The starting design was an antibody Fv set against an AraC family ligand binding domain-containing protein from Gammaproteobacteria. All structures and binding effects described here were computed, and none was measured.

Target sequence: YPFDLEFIAGLTQCEKGNYLDSIVDRQQGMHGYMLQLTTFGRGSVFDGKHDFTAHRGQLLLFTPNAVQHYHRHPESQYWHYKWVYFLPNPK

Starting design: VH: EVKLVESGGGLVQPGGSLKLSCATSGFDVGKSYMYWVRQNSEKRLEWVAFIMSYTGKTFYADIVKGRFTISRDNAKNTLYLQMSRLKSEDTAMYYCTRVGVEQIFPPESVLYLADWGQGTLVTVSA VL: DIQMTQTTSSLSASLGDRVTISCRASQDISNRVNWYQQKPDGTVKLLIFYASKLQSGVPSRFSGSGSGTDYSLTISNLEQEDIATYFCQQLISYPATFGGGTKLEIL

Predicted complex (target, then binder):
Amino acid sequence: YPFDLEFIAGLTQCEKGNYLDSIVDRQQGMHGYMLQLTTFGRGSVFDGKHDFTAHRGQLLLFTPNAVQHYHRHPESQYWHYKWVYFLPNPK
Amino acid sequence: EVKLVESGGGLVQPGGSLKLSCATSGFDVGKSYMYWVRQNSEKRLEWVAFIMSYTGKTFYADIVKGRFTISRDNAKNTLYLQMSRLKSEDTAMYYCTRVGVEQIFPPESVLYLADWGQGTLVTVSA
Amino acid sequence: DIQMTQTTSSLSASLGDRVTISCRASQDISNRVNWYQQKPDGTVKLLIFYASKLQSGVPSRFSGSGSGTDYSLTISNLEQEDIATYFCQQLISYPATFGGGTKLEIL
Repeated sequence: YPFDLEFIAGLTQCEKGNYLDSIVDRQQGMHGYMLQLTTFGRGSVFDGKHDFTAHRGQLLLFTPNAVQHYHRHPESQYWHYKWVYFLPNPK
Repeated sequence: EVKLVESGGGLVQPGGSLKLSCATSGFDVGKSYMYWVRQNSEKRLEWVAFIMSYTGKTFYADIVKGRFTISRDNAKNTLYLQMSRLKSEDTAMYYCTRVGVEQIFPPESVLYLADWGQGTLVTVSA
Repeated sequence: DIQMTQTTSSLSASLGDRVTISCRASQDISNRVNWYQQKPDGTVKLLIFYASKLQSGVPSRFSGSGSGTDYSLTISNLEQEDIATYFCQQLISYPATFGGGTKLEIL
């Protein structure tokens, strides 16, 4: 089949001060694909060149080894996002 | 090998100013998250200031906000702490630290103070 | 801010002993606990991160455990070089907050 079927999905409900209010910093990215949909609040994202804001309704795609640098936007009380992580086909 | 060397501490009167430096090698300061952490006379460790990698966004403990400024010079691979309107409560050993990042589960990263300098003493007294 | 409490401020133990140093967070921190060793000369070194992961170059006689709000550092087979003060710390992003430290002396 076309992909390795290791799927992991979740919901991150980052709020200022909770334990999910952390920094993600993966300069060499991850081995698989990551899709993130912001559902509430705002995130700060750095893609290796540009610093931008993730707003509600925006979908982010991180391809294998793409830089992942993001955290809750400092002026937002919240940043909630749904995400799916999956590996490319090992063949 | 990672190295951090703080300098610029000393004796200063209340209301005075002092600029601390942290010379680094073995990593890029501009690509790292960095903390200034201090240890007071009661041996309590407390954070002072934090600067994010790449973007350089800065954050401060409430007790120093408005008086202290963290900054960096990426070309010199050096971190700074500009301290002004110093108070006796600011007397401490000041440490420069490099934040380590470990990946656990998507989308999470774990942070820790991986490398520490040896500290520079700031004494604020009349 | 999340408070980190080390209720034991000092311990005495003998060479070869096993000691456990406790740390409690004021709220669930989901293993975002780090442990540091401060030698008498003021030198600080990371021992454990993410509650139980051993930092590179740290002897395996050091270990960490716990969950939720309660965490521990265990030192087995104590050696003379283990004379130090041990700090727990929570770190999510900022602020970092530290326990008050536990001073270990070897008799």

Binder residues carry the prefix H: (heavy) or L: (light) and are numbered sequentially along each chain, not by an antibody scheme. Residues without a prefix belong to the target.

The Fv straddled the target segment from Y19 to Q27. L:S30, L:I92 and L:S93 covered its loop end, while H:Y33, H:F50 and H:M52 gathered around I23. H:Y33 also hydrogen-bonded to D25 and H69. CDR-H3 made hydrogen bonds along D25 and R26 and placed H:P107 against Y70, Y81 and W83.

## Design 1: H:V101Y and L:Y94I

Computed binding went down from the start with H:V101Y and L:Y94I. H:V101 had only grazed D25, as L:Y94 had R72. The variant could not be placed reliably, so contacts did not explain the loss or single out either mutation. The starting design remained the current lead.

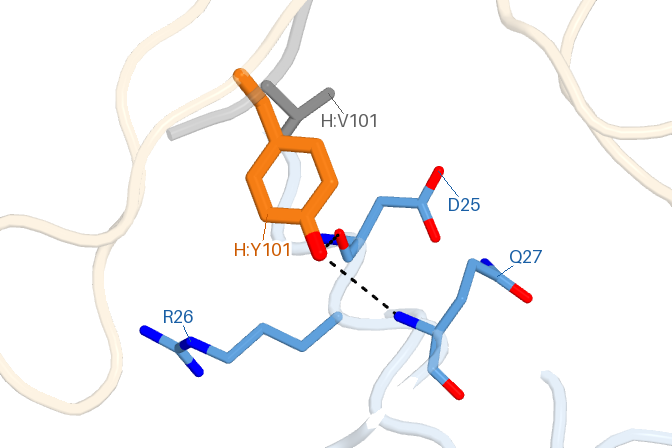
H:V101Y near D25, R26 and Q27, with the old side chain in gray, the new one in orange and target residues in blue. Each close-up shows one of several predicted models, with close polar atoms joined by dashes; only those that persist from model to model count as bonds in the text.

## Design 2: H:D28T and H:Y33S

Together, H:D28T and H:Y33S were predicted to stabilize the complex. In CDR-H1, position H:28 had no lasting target contact before or after, and H:S33 gave up the tyrosine's interactions with I23, D25 and H69. Elsewhere, H:S53 gained a hydrogen bond to D25, and the H:P106 backbone gained one to R26. Removing the ring may have let neighboring loops settle closer, though neither mutation was tested alone. Both were carried forward.

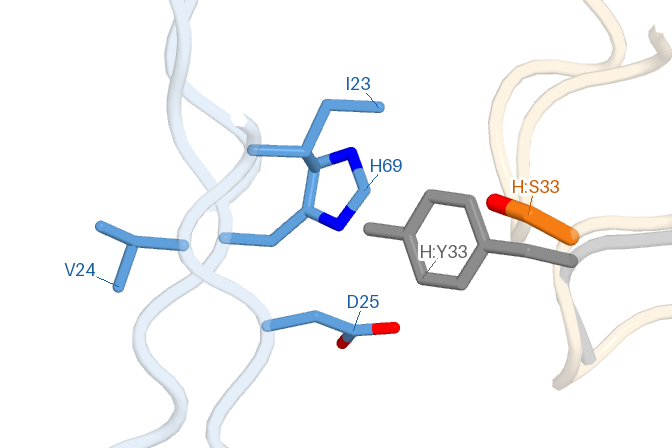
H:Y33S beside I23, V24, D25 and H69.

## Design 3: H:T55Y and L:D28F

Adding H:T55Y and L:D28F sent computed binding sharply down. H:T55 in CDR-H2 had lightly brushed D51 and H69, and L:D28 in CDR-L1 had just reached Y19. These margins may not accommodate aromatic rings, but no dependable pose emerged to check that. Design 2 stayed the current lead.

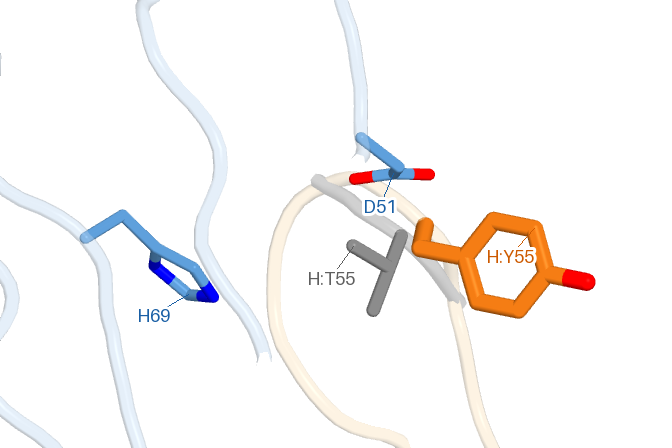
H:T55Y overlaid on the earlier design's pose, near D51 and H69.

## Design 4: H:L111H and L:I92W

The pair H:L111H and L:I92W was predicted to destabilize the complex severely. H:L111 in CDR-H3 had rested on I23. L:I92 in CDR-L3 had fitted against Y19, D21 and S22, with a backbone hydrogen bond to S22. The variant's placement was uncertain, so a polar ring beside I23 and an oversized indole against the loop were only possible causes. Neither mutation was kept.

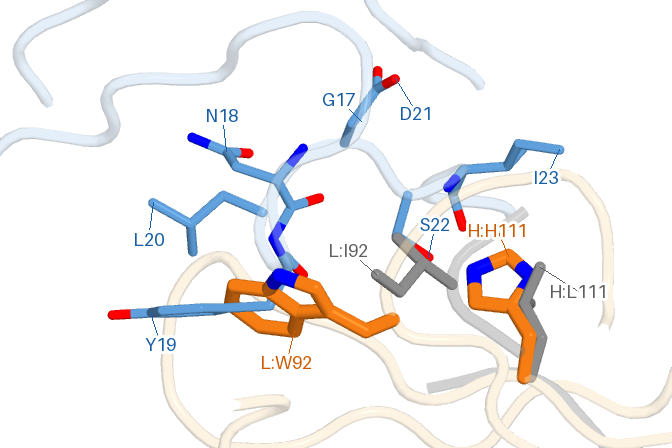
L:I92W and H:L111H superimposed on the earlier design's pose, along G17 to I23.

## Design 5: H:L111F and L:Y94K

With H:L111F and L:Y94K, computed binding fell far below that of the current lead. The leucine against I23 became a larger, stiffer hydrophobe, and a positive charge replaced the tyrosine near R72. Crowding or charge repulsion could have contributed, but the model gave no trustworthy arrangement. The pair was dropped.

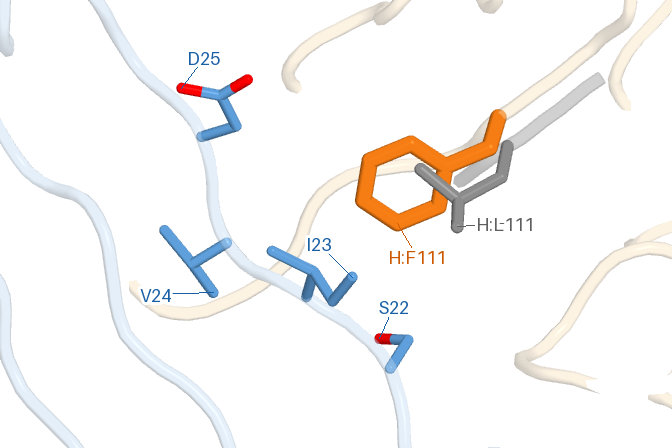
H:L111F next to S22, I23, V24 and D25.

## Design 6: H:F105Y and H:E108D

In CDR-H3, H:F105Y with H:E108D was predicted to destabilize the complex. H:F105 had touched W83 and bonded to R26 through its backbone, whereas the tyrosine lay against I8. The shorter H:D108 kept its backbone bond to R26 but no longer reached L20. H:P106 also lost its hold on R26 and W83, suggesting that these conservative changes had shifted the loop tip. The current lead was unchanged.

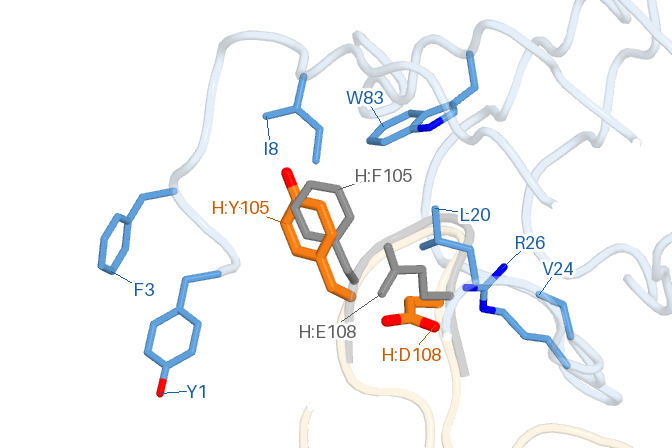
H:F105Y and H:E108D among target residues including I8, L20, R26 and W83.

## Design 7: L:S93R

L:S93R alone drove computed binding steeply down. The serine had nestled against S22 and I23 while hydrogen-bonding to the D21 backbone. Arginine probably could not fit that close approach, although its own contacts were unknown for lack of a reliable pose. Serine was retained.

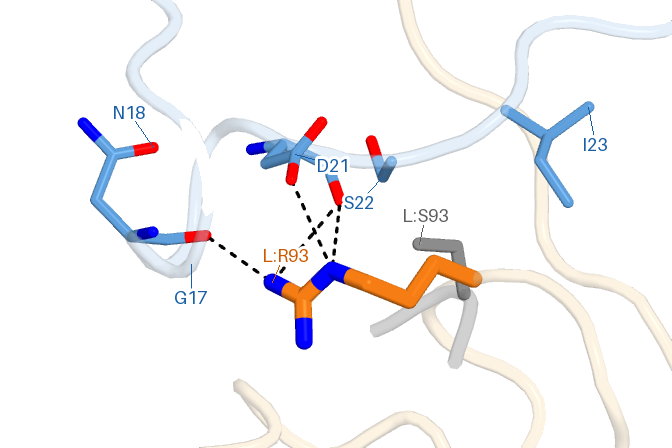
L:S93R beside G17, N18, D21, S22 and I23.

## Design 8: H:P107T

H:P107T was predicted to stabilize the complex greatly. At the CDR-H3 tip, threonine preserved proline's packing with Y81 and W83, and it also touched and hydrogen-bonded to T12. Its methyl and hydroxyl groups seemed well suited to an aromatic patch with a polar neighbor.

H:F105 gained contact with M30, and H:S109 gained a hydrogen bond to S22. Bonds were lost from H:E108 to R26, L:R32 to Y19 and L:I92 to S22, apparently at a smaller cost. This design became the current lead.

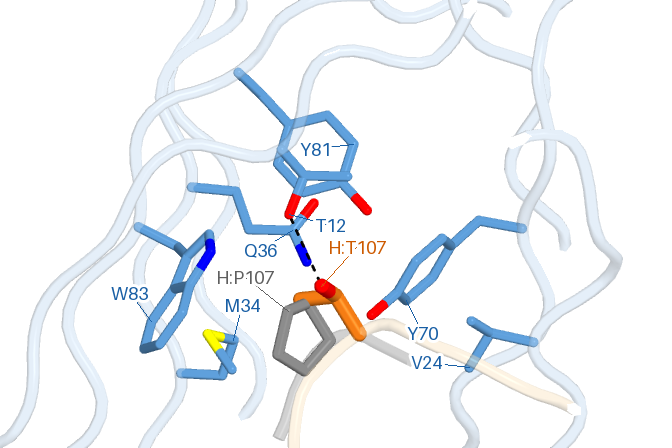
H:P107T with surrounding residues including T12, Y70, Y81 and W83.

## Design 9: H:T107P and L:I92S

Computed binding dropped heavily when H:T107P was combined with L:I92S, and no secure pose was found. Restoring proline removed the hydroxyl that had bonded to T12, undoing design 8. Proline had been compatible with a defined pose in design 2, however, so shrinking L:I92 against Y19, D21 and S22 probably did further harm. Design 8 remained the current lead.

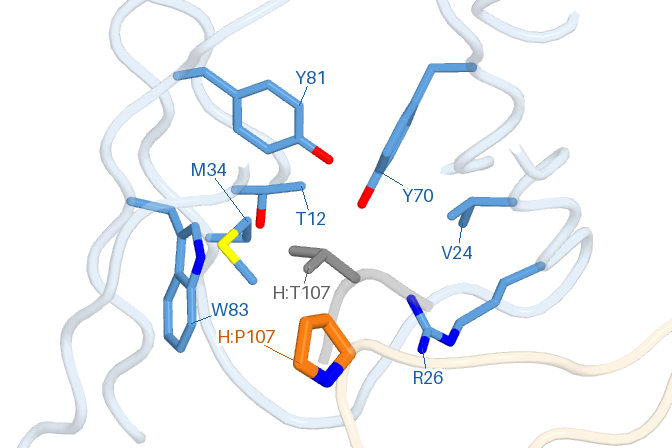
H:T107P laid over the earlier design's pose, near T12, Y81 and W83.

## Design 10: H:S109T

H:S109T was predicted to destabilize the complex strongly. This CDR-H3 serine had bonded to S22 through both backbone and side chain, and also to the I23 backbone. Threonine kept the I23 bond and touched V24 but lost the bonds to S22.

New hydrogen bonds from H:Y54 to Q27 and L:I92 to S22 did not compensate, as H:S53 lost its backbone bond to H69 and H:T107 left Y81. The added methyl may have displaced a closely fitted loop. The mutation was not kept.

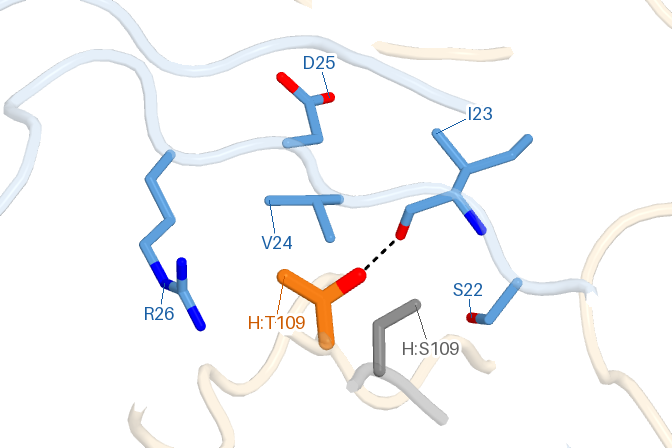
H:S109T along target residues S22 to R26.

## Design 11: H:S33H and H:F105G

Computed binding went up with H:S33H and H:F105G. Histidine leaned on I23 and hydrogen-bonded to D25, where serine had made no steady contact, recovering part of the original tyrosine's role with a smaller ring. Glycine surrendered phenylalanine's packing with I8, M30 and Y85 but made a backbone hydrogen bond to R26, perhaps helped by its flexibility.

The bonds from L:R32 to Y19 and L:I92 to S22 also returned. The gain could not be assigned to either mutation, and both entered the current lead.

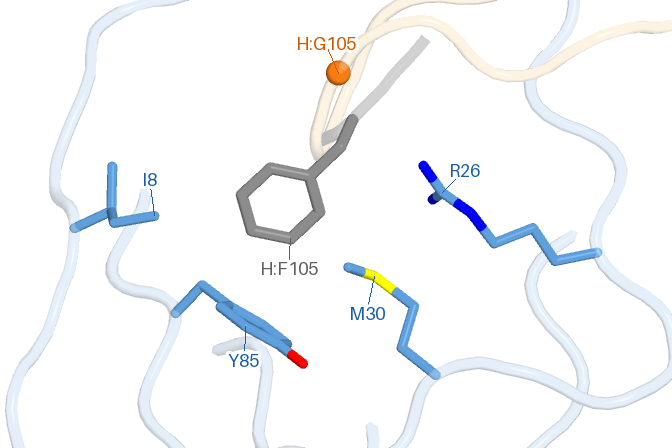
H:F105G near I8, R26, M30 and Y85.

## Design 12: H:F50H and H:F59I

The CDR-H2 mutations H:F50H and H:F59I were predicted to destabilize the complex. Histidine only skimmed I23, which H:F50 had covered, and isoleucine lost the contact of H:F59 with P74. H:M52 also came away from I23 and H69, and H:K57 lost its bond to S44. The thinner hydrophobic cover plausibly outweighed new packing of H:T107 with T12 and L:S93 with G17. Both phenylalanines stayed.

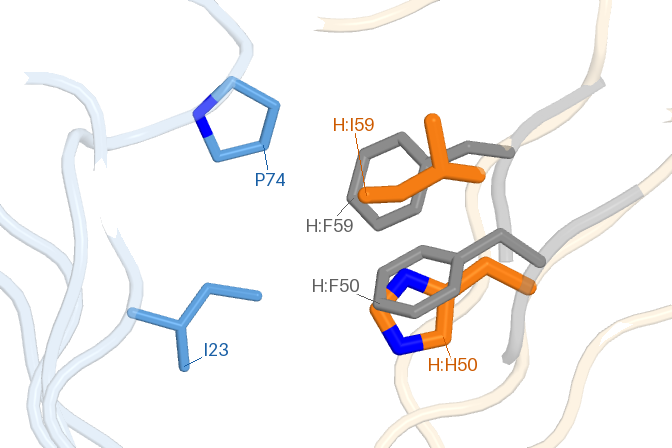
H:F50H and H:F59I with I23 and P74.

## Design 13: H:Y54H

H:Y54H left computed binding essentially unchanged. Histidine lay against Q27 and F46 just as tyrosine had, suggesting that either flat ring could serve at this CDR-H2 position. The current lead kept tyrosine.

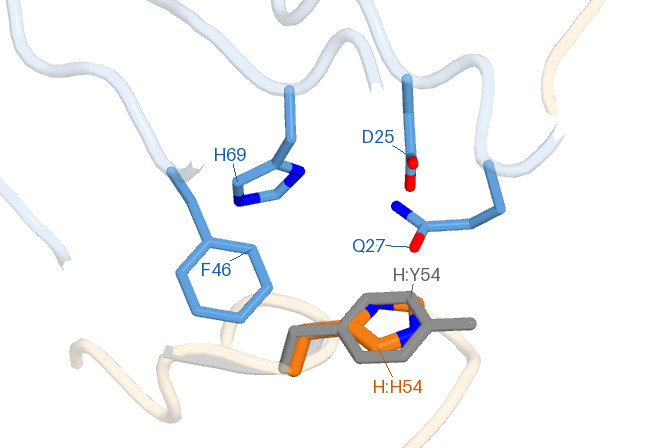
H:Y54H beside D25, Q27, F46 and H69.

## Design 14: H:Q103E

After H:Q103E, the predicted stability of the complex was about the same. The CDR-H3 glutamate still lay along R26 and formed a salt bridge with it, but lacked glutamine's hydrogen bond to the D25 backbone. H:K57 gained contact with H71, while H:S109 lost its bond to I23. The gains and losses appeared to cancel, and glutamine was retained.

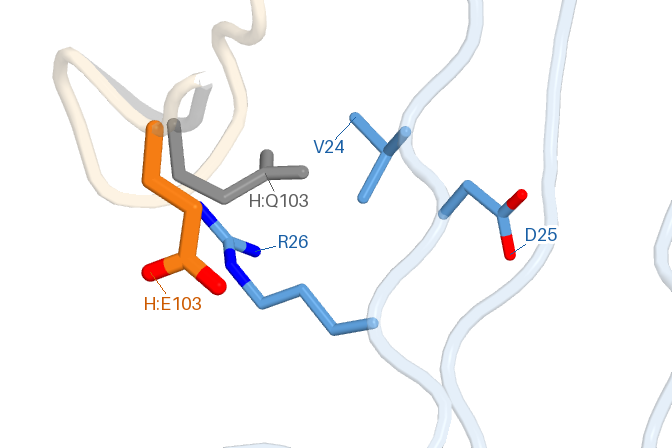
H:Q103E next to V24, D25 and R26.

## Design 15: L:I92M

L:I92M brought a large fall in computed binding. Methionine touched N18 and Y19 but abandoned isoleucine's contacts with D21 and S22. L:S93 lost its bond to the D21 backbone, H:F50 left I23, and H:S53 lost its backbone bond to H69. H:E108 picked up Y19 and L:S93 picked up G17, suggesting that the longer, unbranched side chain had changed how the Fv sat on the loop. Isoleucine stayed.

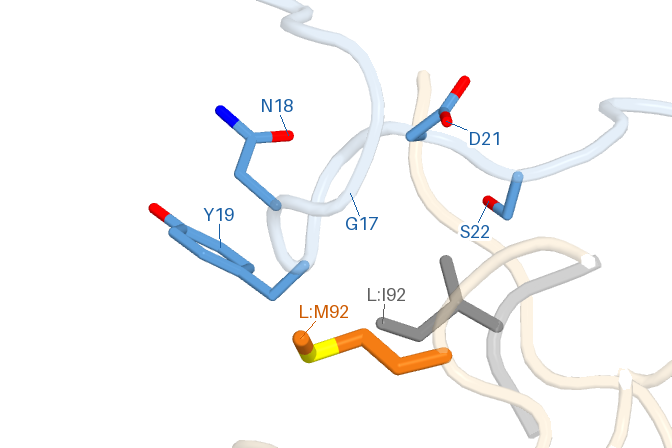
L:I92M beside G17, N18, Y19, D21 and S22.

## The final design

Design 11 was the best overall, with computed binding far above the start and a confidently predicted interface. Relative to the starting sequence, it carried H:D28T, H:Y33H, H:F105G and H:P107T.

Final design: VH: EVKLVESGGGLVQPGGSLKLSCATSGFTVGKSHMYWVRQNSEKRLEWVAFIMSYTGKTFYADIVKGRFTISRDNAKNTLYLQMSRLKSEDTAMYYCTRVGVEQIGPTESVLYLADWGQGTLVTVSA VL: DIQMTQTTSSLSASLGDRVTISCRASQDISNRVNWYQQKPDGTVKLLIFYASKLQSGVPSRFSGSGSGTDYSLTISNLEQEDIATYFCQQLISYPATFGGGTKLEIL

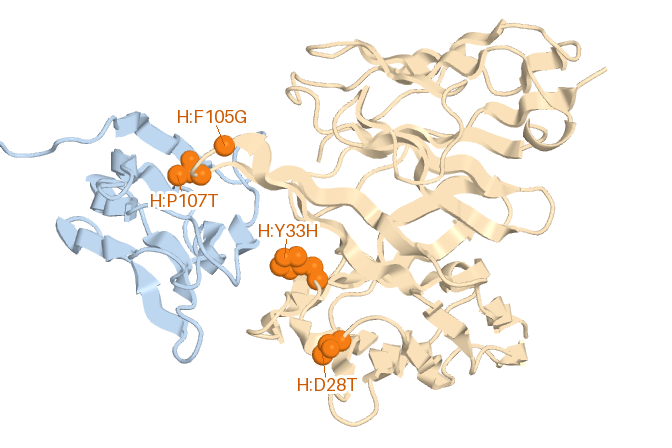
The whole final complex, with the target in pale blue, the binder in pale orange and side chains that differ from the start as orange spheres.

## What the target wanted from a binder

The predictions favored a close fit along Y19 to R26, with branched L:I92 against the loop and small serines at L:93 and H:109 bonding to the target backbone. The clearest single gain came from H:T107, which offered a hydroxyl to T12 while packing with Y81 and W83.

On evidence from paired mutations, they also favored hydrophobic H:F50 and H:L111 near I23, H:F59 on P74, and H:H33 at I23 and D25 combined with H:G105 at R26. Position H:54 accepted tyrosine or histidine, and H:103 accepted glutamine or glutamate.

The predictions argued most directly against enlarging either serine or replacing L:I92, since even one added methyl at H:109 was costly. Pairs that put aromatic rings at lightly touching positions also lowered computed binding, and a new salt bridge brought no net benefit when hydrogen bonds to the target backbone were lost with it.